The binder covers a patch of beta strands and loops on an Ig-like domain of mouse striated muscle-specific serine/threonine-protein kinase. This surface is formed mainly by the domain's opening stretch and a strand near its far end, and the binder, a 90-residue miniprotein, lays its first two helices across it.

Target sequence: PLFTRLLEDVEVLEGRAARLDCKISGTPPPSVTWTHFGHPVNEGDNLRLRQDGGLHSLHIARVGSEDEGLYEVSATNTHGQAHCSAQLY

Starting binder sequence: SRRRRERRERNFREFLRNLGNLANLPPTEEGKEEFKRLLREIVENAAEMGLEDEEGNVLSKAEIARIIFRRAGSAHFSPEEQQALVREFQ

This is the structural model for those sequences.
């Protein structure tokens, strides 16, 4: 798999929405995992993962201090792995 | 600033690392066409994000394409083919 659009760092005021986007290509379609400081993110009312074709997004409705830091996307298929990371400030 | 330098260096490093999987496409006609499709998308997106090299120079689309070919494209395309594809971005 391959990132055709890498994540970019995002600066967001506490209490505001944040979004991290990337695009991933691969055949077969890769499995995609998002981590925050190395731990799988937990979807809930405030944090949601979305996919539209190759576009993968992490949405935070209201950023708190616990949401800041390093996010990584890992994509895996039968042909290999790819990784991409970005900071949320 | 230090934060901007660190971000720039990480972005360029991750860009280069990502190219390894492009090099692994098969050298068939289908693989070459997929390479070209991905090349164009990667060049456009990297230019849009304002990718800088390690010295802080903002890279043109043509410069980005040349980097991709140097890192990933030598097994798939002759130098002449590479030059023709780079010209698409000039």

All structures and outcomes here are computed predictions, and none has been checked by experiment. Every mutation is in the binder, and each design is built from, and compared with, the best design so far.

What happens on changing Asn18 to Ser, where the first helix rests on the target's Leu2 and Phe3 and hydrogen bonds to the Phe3 backbone? The design scores far below the start. It has no reliable placement on the target, perhaps because serine is too short to reach the backbone that asparagine's amide holds.

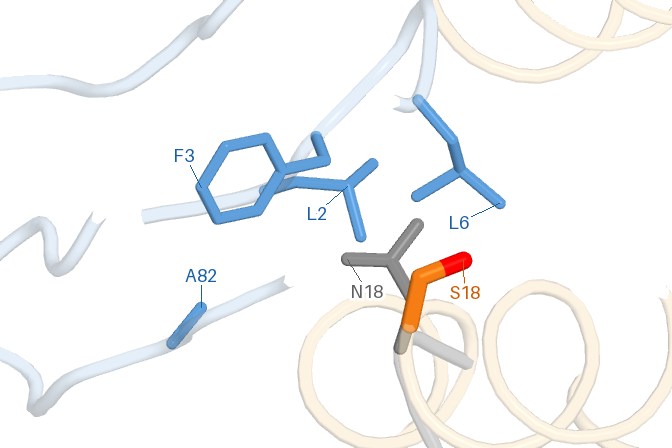
Asn18 to Ser near target Leu2 and Phe3, with the old side chain gray, the new one orange and the target's residues blue. The close-ups each come from a single predicted structure, whose polar contacts are dashed; some don't hold up in repeat predictions, and the text doesn't count them.

In the second helix, Glu34 grazes the target's Ser25 and Leu38 leans on its Leu2, so how do Glu34 to Tyr and Leu38 to Phe fare together? The predicted effect is strongly negative, and the model finds no convincing complex. The rings may crowd this region, though neither can be blamed separately.

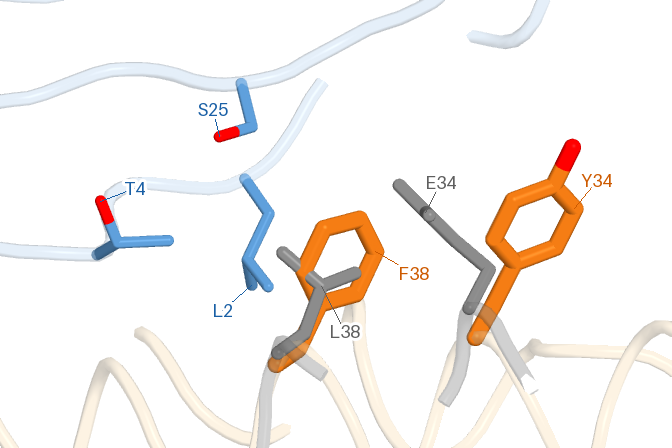
Leu38 to Phe and Glu34 to Tyr beside target Leu2, Thr4 and Ser25.

What about Leu22 to Val, at a first-helix position that also touches the target's Leu2? This is expected to hurt a great deal. Valine keeps that contact, but the binder's Asn21 loses its hydrogen bond to the backbone of target Gln81. A shorter, beta-branched side chain, less comfortable in a helix, may shift its neighbor.

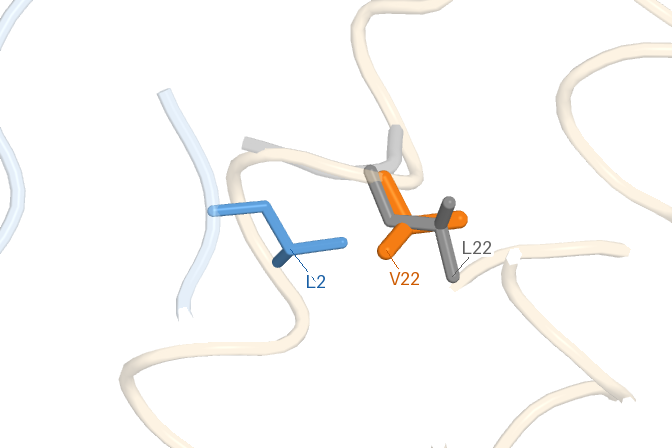
Leu22 to Val next to target Leu2.

How does Arg7 to Met with Asn18 to Asp compare, given that the arginine forms a salt bridge with target Asp9 and the asparagine bonds to the backbone of target Phe3? It scores far below the start, with no dependable docking. Aspartate has asparagine's shape but cannot donate a hydrogen bond, a plausible cause that this pairing does not isolate.

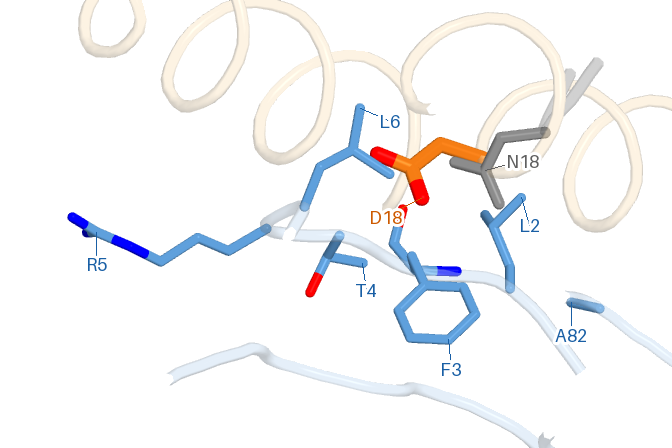
Asn18 to Asp, laid onto the earlier design's pose, near target Leu2, Phe3 and Leu6.

Binder Arg3 pairs with the target's Glu11 and touches its Tyr89, while binder Met49 lies against its Glu8. What follows from Arg3 to Thr plus Met49 to Tyr? The predicted effect is negative. Threonine makes no lasting contact, and tyrosine rests on target Arg5 and Glu8. The lost salt bridge or the bulky ring could be responsible.

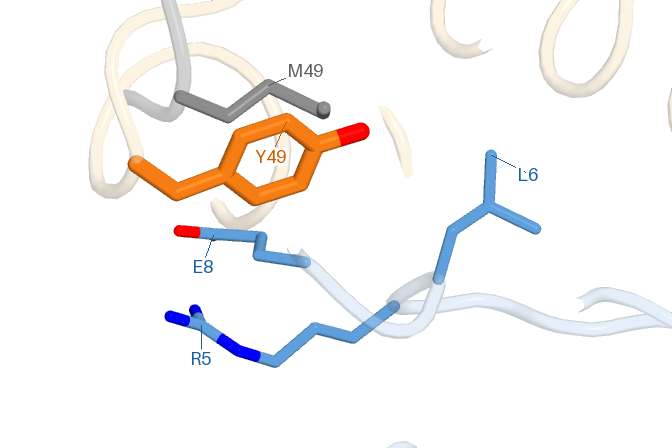
Met49 to Tyr beside target Arg5, Leu6 and Glu8.

Phe15 only brushes the target's Leu6, so what does Phe15 to Tyr do? The design scores far below the start. Tyrosine sits more fully against that leucine and binder Asn45 gains a hydrogen bond to target Arg5, but binder Asn21 lets go of the target's Gln81 backbone. That loss, also seen with Val22, may outweigh the gains.

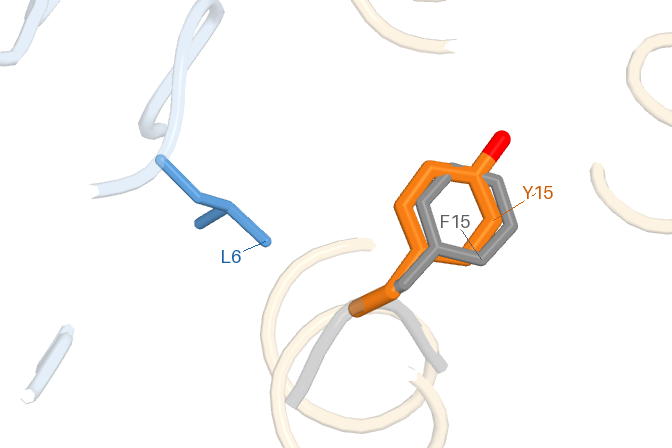
Phe15 to Tyr next to target Leu6.

Asn21 itself touches target Pro1 and hydrogen bonds to the target backbone at Pro1 and Gln81. Does Asn21 to Leu help or hurt? It is expected to hurt badly, and the binder's placement becomes uncertain. Leucine is similar in size but its side chain cannot hydrogen bond, which suggests that the amide matters.

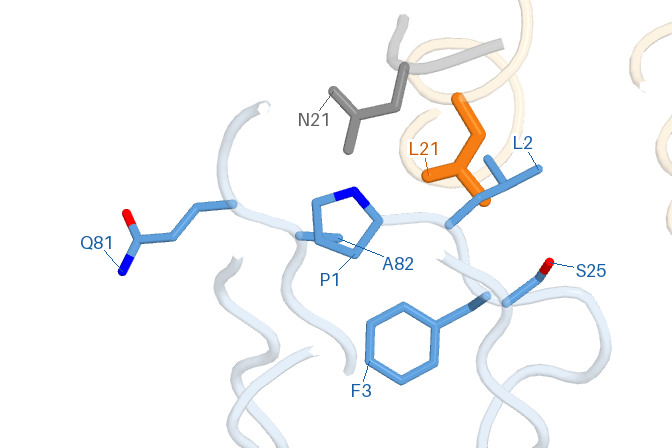
Asn21 to Leu, laid onto the earlier design's pose, near target Pro1 and Gln81.

And Phe15 to Leu with Asn21 to Met, changing the light touch on target Leu6 along with the partner of target Pro1 and Gln81? The predicted effect is strongly negative, with no trustworthy arrangement of the chains. Methionine probably cannot stand in for the amide either, although Leu15 may contribute.

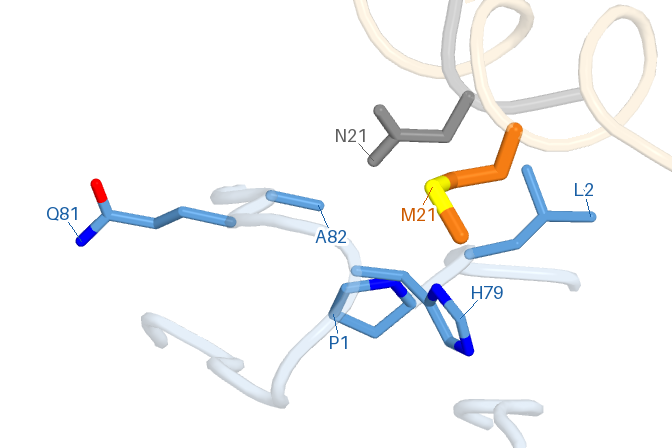
Asn21 to Met near target Pro1, Leu2 and Gln81.

What comes of Arg7 to Ala, where arginine lies against target Asp9 in a salt bridge? This design scores above the start and becomes the best design so far, so Ala7 is carried forward. Alanine hardly reaches the aspartate, and the contacts do not explain the gain. Its strong preference for helices may be worth more than the ion pair.

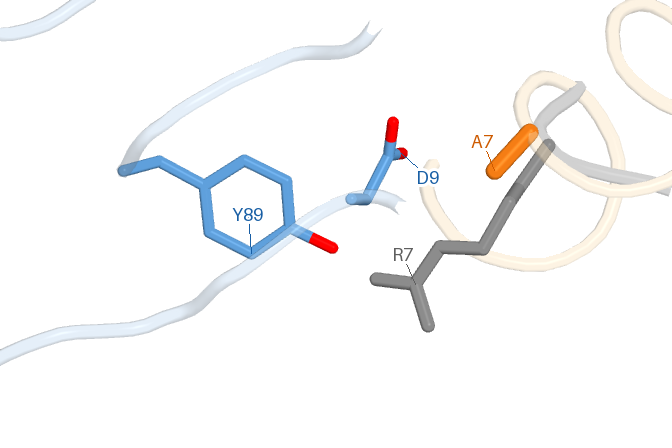
Arg7 to Ala near target Asp9 and Tyr89.

Back in the second helix, where Met49 rests on target Glu8, how does Met49 to Gln fare? The predicted effect is positive, and Gln49 joins Ala7 in the best design so far. Glutamine contacts the target's Arg5 and Glu8 and hydrogen bonds to its Leu6 backbone. It likely helps by adding a polar tip to a side chain of similar reach.

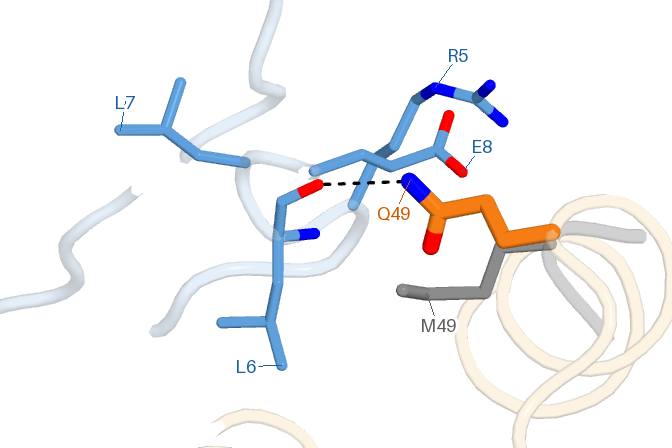
Met49 to Gln beside target Arg5, Leu6 and Glu8.

With glutamine engaging target Arg5, Leu6 and Glu8, what does Gln49 to Phe bring? It scores far below the best design so far. The ring keeps only the contact with target Glu8, and binder Phe15 comes away from target Leu6, although binder Arg17 gains contacts with target His83. Losing the backbone bond and putting a ring among charged residues probably both cost something.

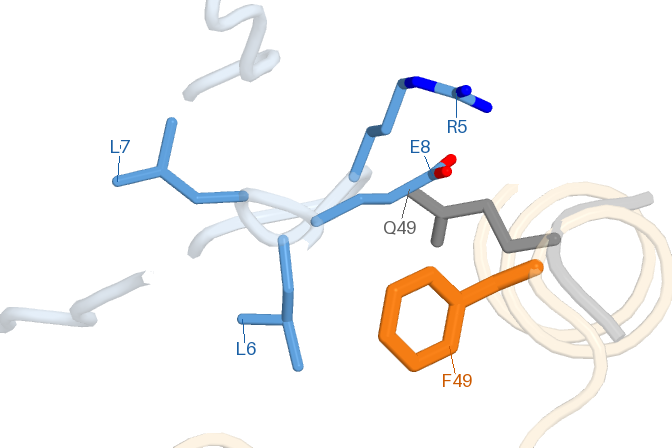
Gln49 to Phe beside target Arg5, Leu6 and Glu8.

Arg10 forms a salt bridge with target Asp9, so what should we expect from Arg10 to His? It is expected to hurt. Histidine hydrogen bonds to the backbone of target Ser85 instead, while binder Glu14 loses its packing and side-chain hydrogen bond with that serine. The disturbance to Glu14, the loss of positive charge, or both may explain the drop.

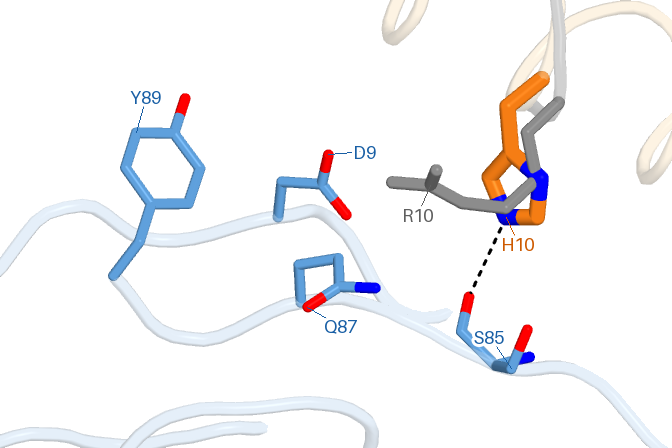
Arg10 to His near target Asp9 and Ser85.

How about Asn18 to Val, where asparagine still touches target Phe3 and bonds to its backbone? The predicted effect is strongly negative. Valine meets target Leu6 instead, and binder Glu14 loses its contact with target Cys84 and its hydrogen bonds to target Ser85. Without the amide, the first helix seems to sit differently.

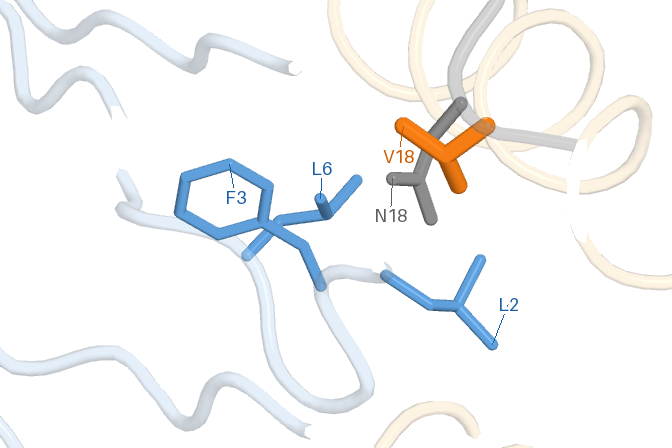
Asn18 to Val near target Leu2, Phe3 and Leu6.

Returning to the salt bridge with target Asp9, what does Arg10 to Lys do? The design scores about level with the best design so far, and Arg10 stays. Lysine trades the bridge for a hydrogen bond to the backbone of target Ser85, and binder Asn21 gains contact with target Pro1. Unlike histidine, lysine keeps the charge and leaves binder Glu14 undisturbed, which may be why it is tolerated.

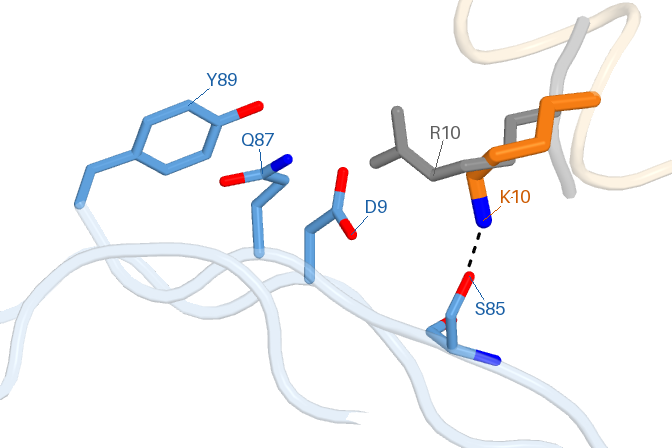
Arg10 to Lys near target Asp9 and Ser85.

Glu14 lies on target Cys84 and Ser85, bonding to the serine's backbone and side chain, while Gln49 holds the backbone of target Leu6. What of Glu14 to Leu with Gln49 to Lys? The pair is expected to hurt greatly. Leucine only skims target Leu6 and Ser85, and binder Leu22 loses touch with target Leu2. Lysine forms a salt bridge with target Glu8 but sits near the like charge of target Arg5. Lost hydrogen bonds at either position could be the cause.

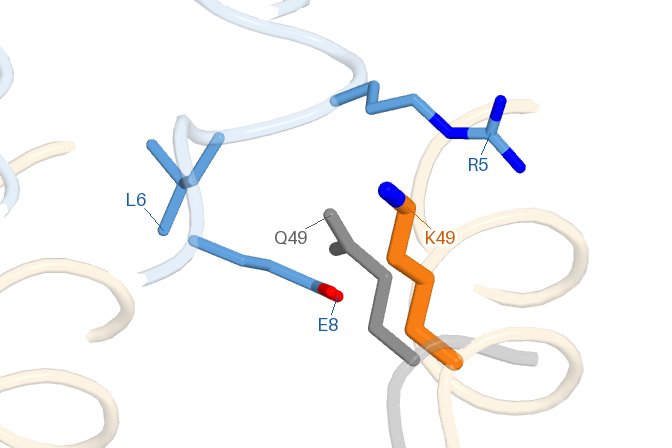
Gln49 to Lys beside target Arg5, Leu6 and Glu8.

What if those same partners of target Ser85 and Leu6 change by Glu14 to Gln and Gln49 to Met? This scores below the best design so far. Gln14 reproduces glutamate's contacts, whereas Met49 touches only target Glu8. Since methionine already ranks below glutamine when position 49 alone differs, that reversal could account for the result.

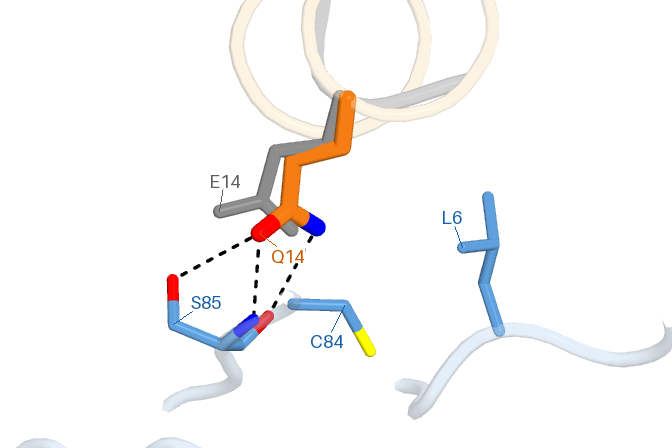
Glu14 to Gln near target Leu6, Cys84 and Ser85.

How does the contact with target Leu2 respond to Leu22 to Phe? The predicted effect is roughly neutral, so Leu22 remains. Phenylalanine covers the same target leucine, and binder Asn21 gains contact with target Pro1. Together with the valine result, this suggests that the position accepts extra bulk more readily than a short, branched side chain.

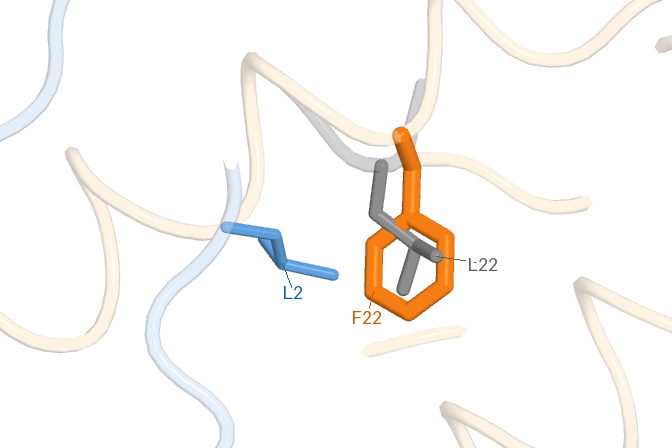
Leu22 to Phe next to target Leu2.

Leu38 meets target Leu2 from the other helix, so what about Leu38 to His? It scores about the same as the best design so far and is not kept. Histidine maintains the contact and adds a hydrogen bond to target Ser25, which may just offset its less hydrophobic surface.

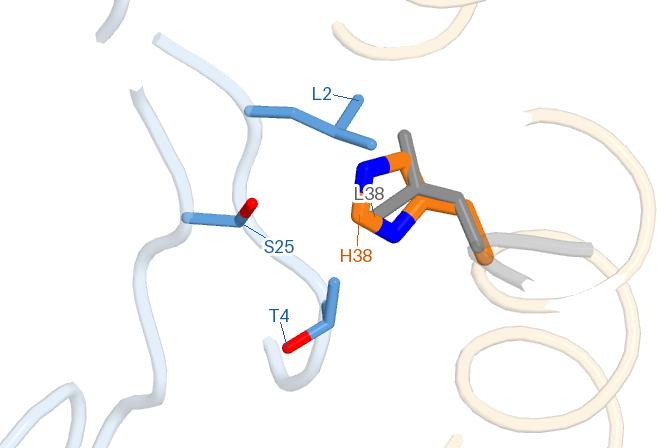
Leu38 to His beside target Leu2, Thr4 and Ser25.

Neither Asn11 nor Leu19, in the first helix, touches the target consistently. What happens with Asn11 to Gln and Leu19 to Val? The predicted effect is positive, and both are kept. Gln11 grazes target Asp9, Val19 grazes target Leu2, and binder Phe15 loses its packing against target Leu6. These contacts do not explain the gain, and neither mutation can be credited alone.

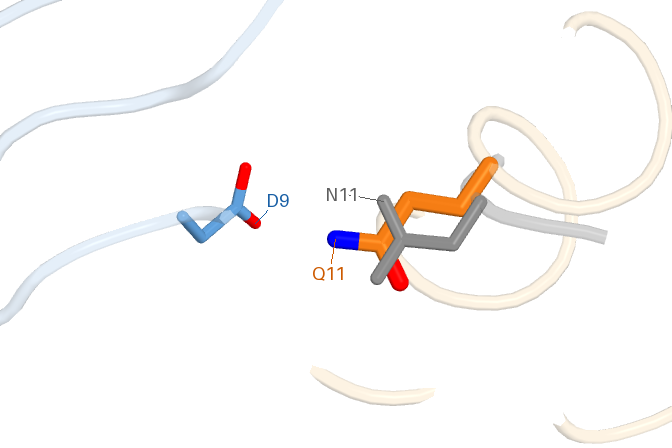
Asn11 to Gln near target Asp9.

The best design overall carries Arg7 to Ala, Asn11 to Gln, Leu19 to Val and Met49 to Gln. It scores far above the start, and its interface is predicted with confidence.

Final binder sequence: SRRRREARERQFREFLRNVGNLANLPPTEEGKEEFKRLLREIVENAAEQGLEDEEGNVLSKAEIARIIFRRAGSAHFSPEEQQALVREFQ

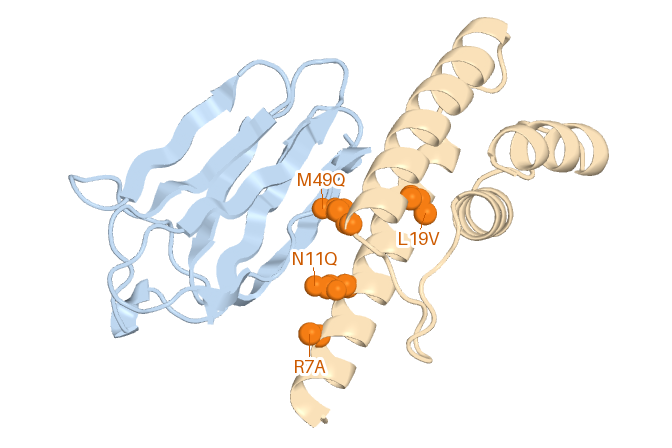
The whole final complex, with the target pale blue, the binder pale orange and the side chains that differ from the start as orange spheres.

Against this target, the predictions favor polar side chains that hydrogen bond to exposed backbone. Binder Asn18 does so at target Phe3, Asn21 at target Pro1 and Gln81, Glu14 at target Ser85, and Gln49 at target Leu6. Binder Asn45, never varied, does the same at target Thr4. They also favor covering the target's Leu2 with binder Leu22, Leu38 and Ile42, with phenylalanine tolerated at 22 and histidine at 38. Individual salt bridges appear less important: arginine and lysine do about equally well at binder position 10, and alanine is preferred to arginine at 7. Binder Gln11 and Val19 are favored as a pair.

In the binder, the predictions argue against replacing Asn18 or Asn21, and against valine at 22, histidine at 10, tyrosine at 15 and a hydrophobic side chain at 49. An added contact is seldom expected to pay if it costs one of the hydrogen bonds to the target's backbone.